# Shaping a minibinder for a Parcubacteria tetraphosphatase

Our target is an asymmetrical bis(5'-nucleosyl)-tetraphosphatase from the Parcubacteria group, or possibly one domain of it.

Here is its sequence: MRYNKIPENFNPRFEIASCFIECDGKIILLQRHREKSQGGRWGLPAGKVQKGESIEKAVLREVREETGLDIPEEKISYFGKTFHHHGDYDFVFHMFSTTFGSLPKIRINTYEHKEFAWKSPTEILAMEKAEIVEDLDDVCKLFYNIHA

We start from this 93-residue minibinder: SEEIQRLVSAIVYIVLAQGNRYPPVRTLVGRLVVTAGRYKRDPGAREESRQRMLVIVAQLKVAVTEYMKISDNPDLQRVLDLLKELERELRAQ

The site lies mostly near the target's C-terminus. It includes Ser120 and the helical stretch from Pro121 to Ala126, then helical Phe143 and Tyr144 and the tail from Asn145 to Ala148. Glu22 and Thr99 contribute from strands, and Gly25 from a loop. The binder approaches with its first two helices.

Every structure and outcome we discuss is computed, and none is measured. Mutations are always in the binder, and the residues they contact are the target's. We compare each variant with the incumbent, the best design up to that point.

## 1. Gly37→Met

Gly37, in helix 2, has no lasting contact with the target. Per the model, binding drops sharply with methionine here. The new side chain reaches Pro121, Tyr144 and Ala148, but the binder sits differently. Glycine probably permits a close approach that a long side chain obstructs.

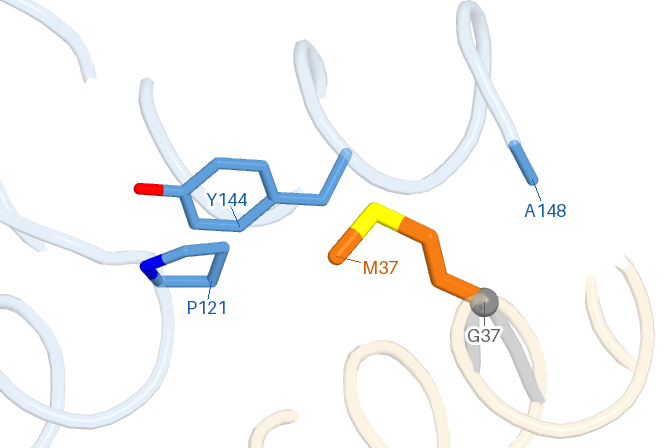
Gly37→Met near target Pro121, Tyr144 and Ala148, with the old binder laid onto the new pose (old side chain gray, new orange, target blue). In every panel, a dashed line is a polar contact in that particular model; only those that persist from model to model count as bonds in the text.

## 2. Leu16→Val

Leu16, in helix 1, rests against the target's Thr122 and Leu125. Taken on its own, valine appears to favor binding in the prediction, giving us a new incumbent.

Val16 keeps both partners, and binder Val29 now reaches Thr122. Meanwhile, binder Arg26 loses its packing against Thr122 and Ala126, and binder Thr27 its hydrogen bond to Glu123. The shorter hydrophobic side chain may let the helices settle more comfortably.

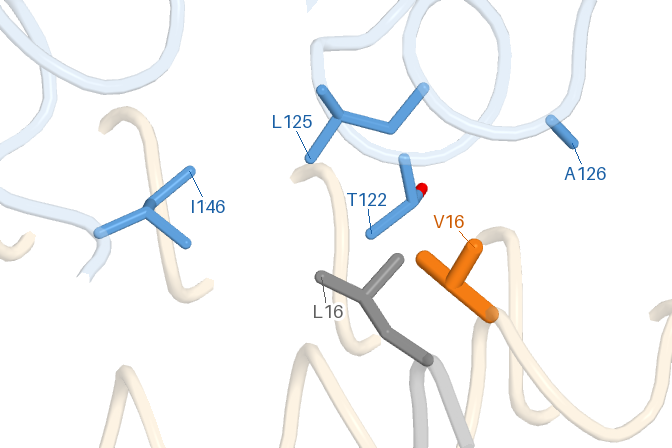
Leu16→Val beside target Thr122, Leu125, Ala126 and Ile146.

## 3. Ala10→Gln

Ala10, in helix 1, makes no consistent target contact. In the glutamine variant, the binder's predicted hold is about the same, and the incumbent stays. Gln10 finds no partner either, which likely explains the indifference.

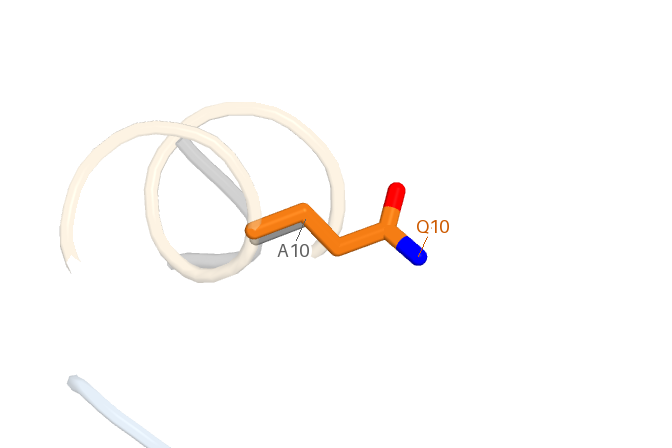
Ala10→Gln, with no target residue close enough to draw.

## 4. Gly37→Met

Now this mutation meets the Val16 background, where Gly37 still has no regular partner. When you put methionine in, predicted affinity falls steeply. Again it touches Pro121, Tyr144 and Ala148, and again the pose changes. Added contacts seem a poor trade for disturbing the fit.

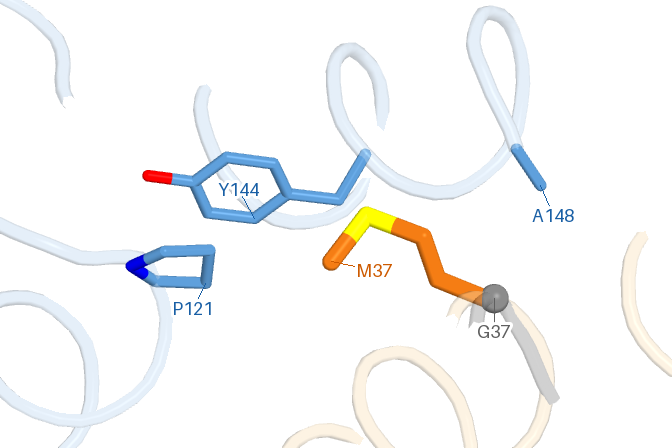
Gly37→Met near target Pro121, Tyr144 and Ala148, with the old binder laid onto the new pose.

## 5. Arg38→Met

Arg38, in helix 2, leans on the target's Thr99. If it becomes methionine, the complex is expected to form far less readily. The model cannot place this binder reliably, so we have no contacts to interpret. Methionine keeps much of the length but drops the charge, which may matter near the target's acidic Glu22.

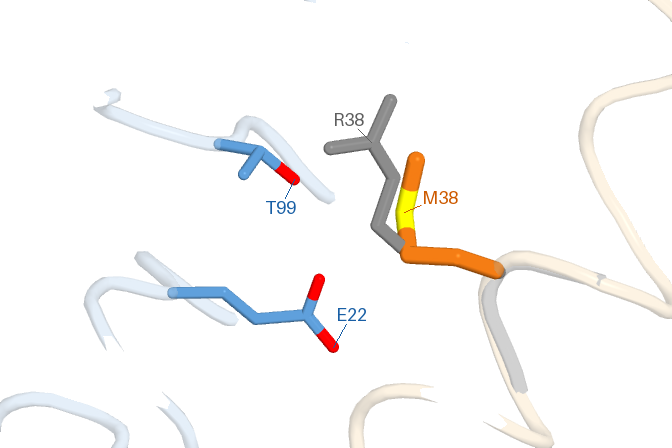
Arg38→Met near target Glu22 and Thr99, with the variant laid onto the earlier design's pose.

## 6. Ser9→Asp + Arg38→Tyr

Ser9, in helix 1, hydrogen-bonds to the backbone of target His147, while Arg38 contacts Thr99. On this prediction, the pair would make binding much weaker. No dependable pose emerges. Aspartate may be a poor substitute for serine's hydroxyl, and tyrosine removes a positive charge, but we cannot separate their effects.

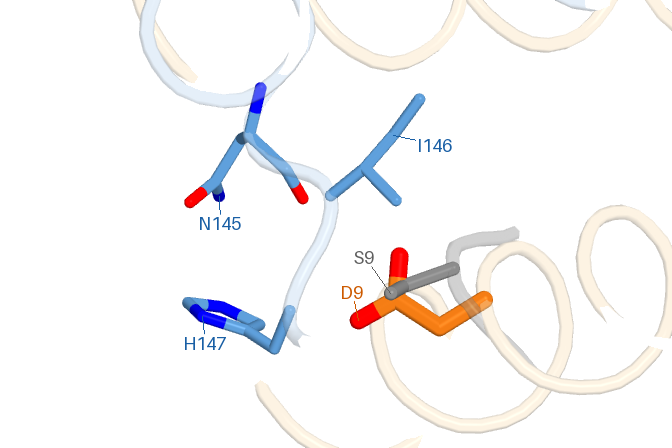
Ser9→Asp beside target Asn145, Ile146 and His147.

## 7. Arg38→Asn

Here a short, polar residue replaces the arginine lying against Thr99. Modelled binding moves far below the incumbent's. Asn38 has no lasting partner, binder Arg31 loses target Gly25, and binder Val34 loses target Glu22. With methionine also faring badly, I infer that this position needs arginine's combination of reach and charge.

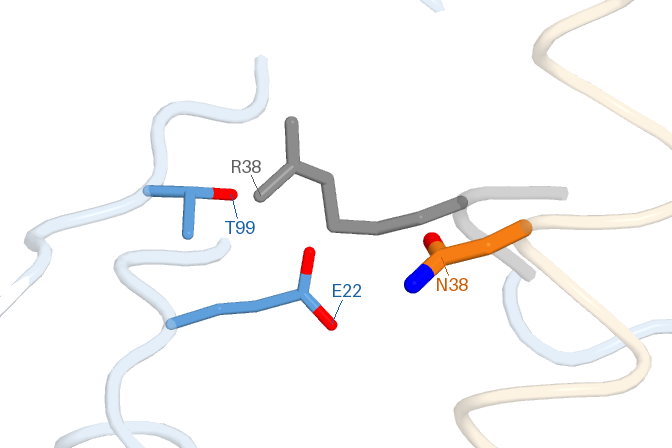
Arg38→Asn near target Glu22 and Thr99.

## 8. Gln5→Ile

Gln5, early in helix 1, lies against Asn145 in the target's tail. By itself, isoleucine appears to disfavor binding strongly in the model. Yet Ile5 still touches Asn145, so the contacts don't explain the result. Perhaps a branched hydrophobic residue suits this polar neighbor poorly.

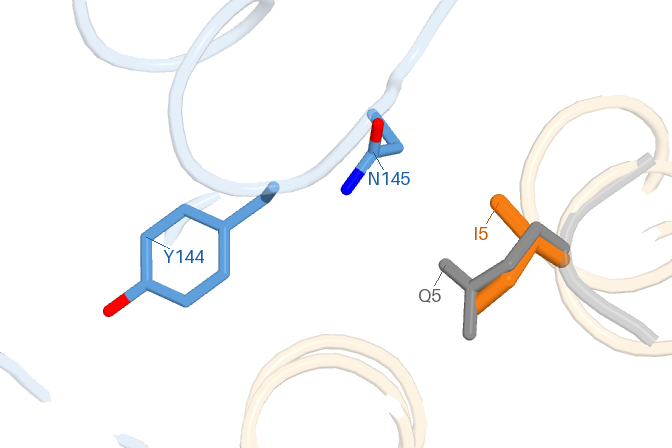
Gln5→Ile beside target Tyr144 and Asn145.

## 9. Arg26→Lys + Arg41→Ala

Both arginines are in helix 2. Arg26 hydrogen-bonds through its backbone to Thr122, while Arg41 forms a salt bridge with target Glu22 and contacts Phe143. In this variant, the predicted hold is far weaker, and the binder's placement is uncertain. Lysine preserves the charge and backbone, whereas alanine cannot make a salt bridge. That makes position 41 the likelier cause, though the pair doesn't prove it.

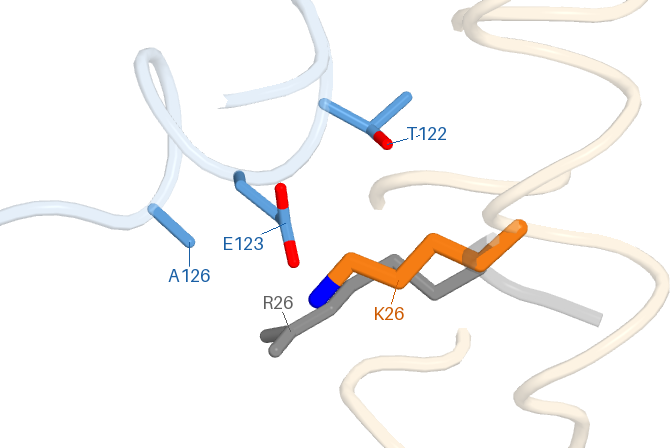
Arg26→Lys near target Thr122, Glu123 and Ala126.

## 10. Arg31→Tyr + Lys40→His

In helix 2, Arg31 sits against target Gly25, and Lys40 just grazes Asn145. When you put both mutations in, predicted affinity roughly holds, and we keep the incumbent.

Tyr31 only brushes target Asp24, while His40 settles against Asn145. Binder Gln5 gains His147, and binder Arg41 gains a hydrogen bond to Phe143's backbone. However, binder Val12 loses Ile146 and Val34 loses Glu22. The gains and losses may simply cancel.

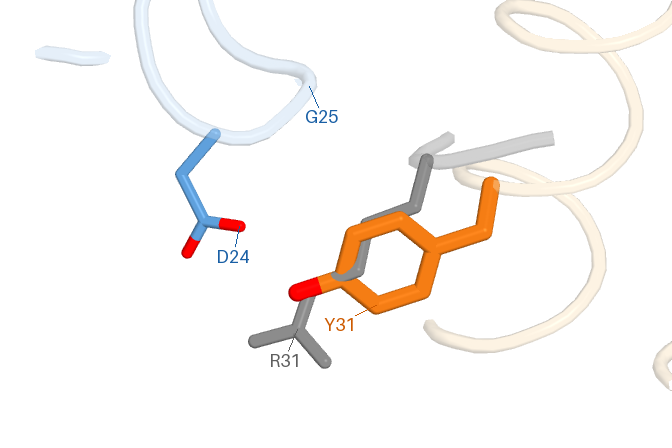
Arg31→Tyr near target Asp24 and Gly25.

## 11. Val33→Leu + Arg41→Pro

Val33, in helix 2, nestles against Pro121 and Tyr144, and Arg41 engages Glu22 and Phe143. With both mutations, the complex is expected to form much less readily.

Leu33 keeps its partners and adds Ile146, but Pro41 loses its hold. Binder Arg38 takes over the Glu22 salt bridge and binder Tyr13 bonds to His147's backbone, while Arg31 loses target Gly25 and Val34 loses Glu22. Proline removes a charge and tends to break helices, so it is a plausible cause, although leucine could contribute.

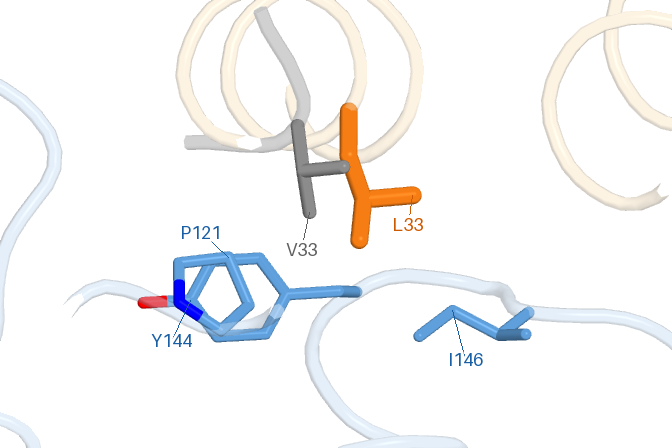
Val33→Leu beside target Pro121, Tyr144 and Ile146.

## 12. Gly30→Asp + Ser71→Asp

Gly30, in helix 2, only skims the target's Gly25, Ser120, Pro121 and Thr122. Ser71 lies in a loop without a target partner. On this prediction, the pair would make binding much stronger, and it becomes the incumbent.

Asp30 fits against Ser120, Pro121 and Thr122, hydrogen-bonding to Ser120, to Thr122 and to Thr122's backbone. This resembles helix capping, where a carboxylate accepts hydrogen bonds at the start of a helix, here the target's. Binder Gln5, Ser9 and Tyr13 also gain contacts with His147. In exchange, Val12 loses Ile146, Tyr13 loses Ala148, and Arg26 loses its backbone bond to Thr122.

Asp71 still has no partner, so Asp30 is the likelier contributor, though neither is tested alone.

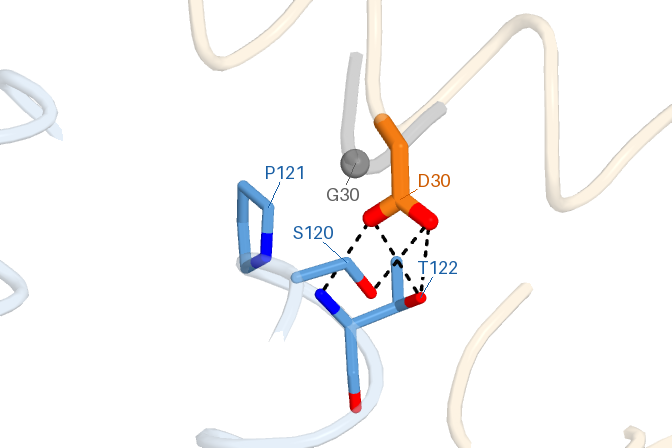
Gly30→Asp beside target Ser120, Pro121 and Thr122.

## 13. Arg26→Met

In the incumbent, Arg26 both rests on Thr122 and hydrogen-bonds to it. Per the model, methionine moves binding neither clearly up nor down, so we keep arginine. Met26 retains the packing without the hydrogen bond, which may be dispensable with binder Asp30 holding the same threonine.

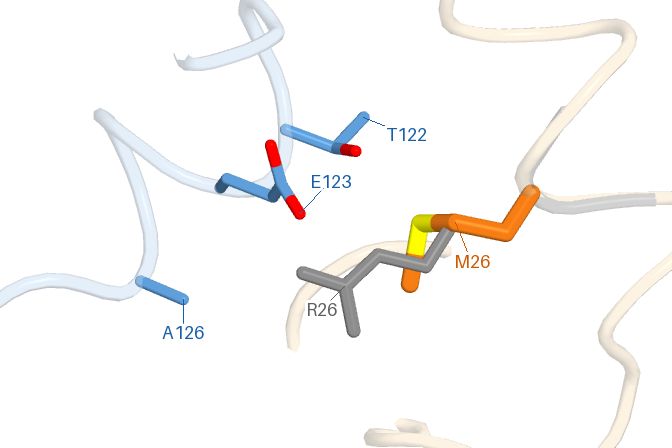
Arg26→Met near target Thr122, Glu123 and Ala126.

## 14. Gln5→Arg

Gln5 now contacts both Asn145 and His147. On its own, arginine appears roughly binding-neutral in the prediction, and the incumbent stays.

Arg5 keeps both partners and adds Ile146, including a hydrogen bond to its backbone. Binder Glu2 bonds to His147, and binder Val12 reaches Leu125. A long polar side chain seems acceptable here, but the extra contacts bring no evident gain.

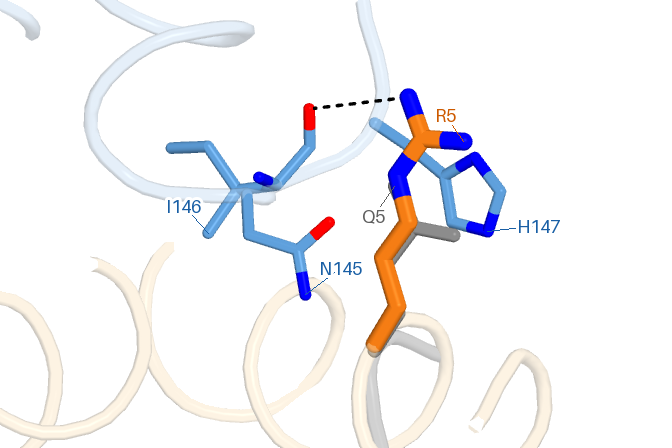
Gln5→Arg beside target Asn145, Ile146 and His147.

## 15. Val8→Ile + Asp30→Leu

Val8, in helix 1, lightly touches Ile146, while Asp30 hydrogen-bonds to Ser120 and Thr122. In this variant, the predicted hold is far weaker, and no trustworthy pose appears. Leucine resembles aspartate in shape, but its side chain cannot accept hydrogen bonds. That fits a capping role for Asp30, although Ile8 may share the blame.

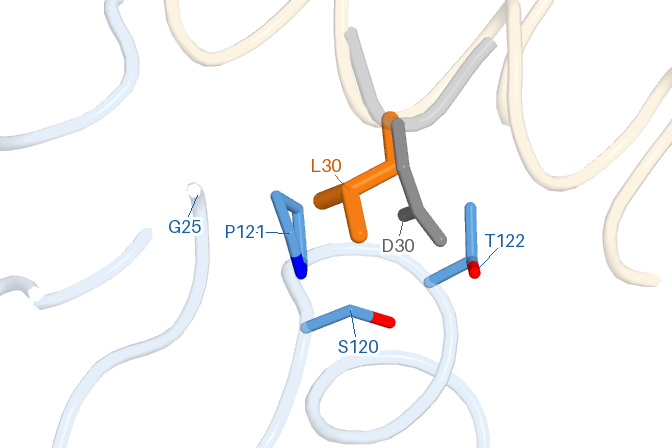
Asp30→Leu near target Gly25, Ser120, Pro121 and Thr122, with the variant laid onto the earlier design's pose.

## What the target wants

The best design is variant 12, carrying Leu16→Val + Gly30→Asp + Ser71→Asp. It is predicted to bind far better than the starting design, with a confidently modelled interface.

Here is its sequence: SEEIQRLVSAIVYIVVAQGNRYPPVRTLVDRLVVTAGRYKRDPGAREESRQRMLVIVAQLKVAVTEYMKIDDNPDLQRVLDLLKELERELRAQ

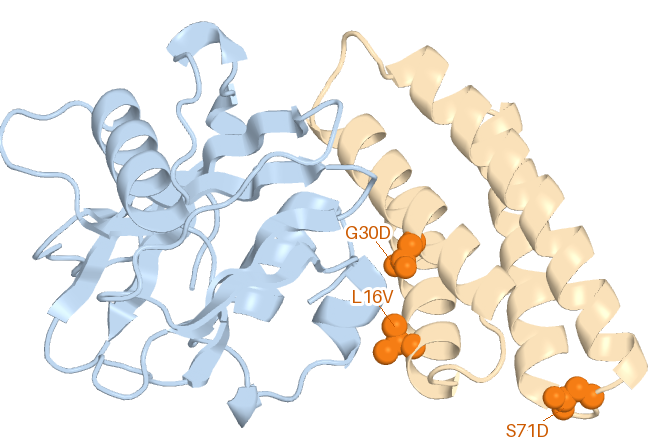
The final complex, with the target pale blue, the binder pale orange and the side chains that differ from the start as orange spheres.

Around the target's Ser120 to Ala126, the predictions favor a short hydrogen-bond acceptor at binder position 30 and a compact hydrophobic residue at 16. Binder Val33 and Val34 cover Pro121, with Val33 also meeting Tyr144.

Along the target's tail, they favor polar side chains: glutamine or arginine at binder position 5, with Ser9 and Tyr13 bonding to His147's backbone. Tyr13 also bonds to target Lys141.

Near the target's Glu22, they favor keeping binder Arg38 and Arg41. Arg41 supplies the salt bridge and contacts target Phe79 and Phe143, though it is only ever mutated in pairs. Arg38 has no prominent contact in the final complex, yet every earlier variant replacing it fares badly.

Binder positions 10 and 26, and 31 and 40 together, show some tolerance. The predictions argue against bulk at 37, isoleucine at 5 and, less directly, leucine at 30. Above all, they favor keeping the binder well seated over simply adding contacts.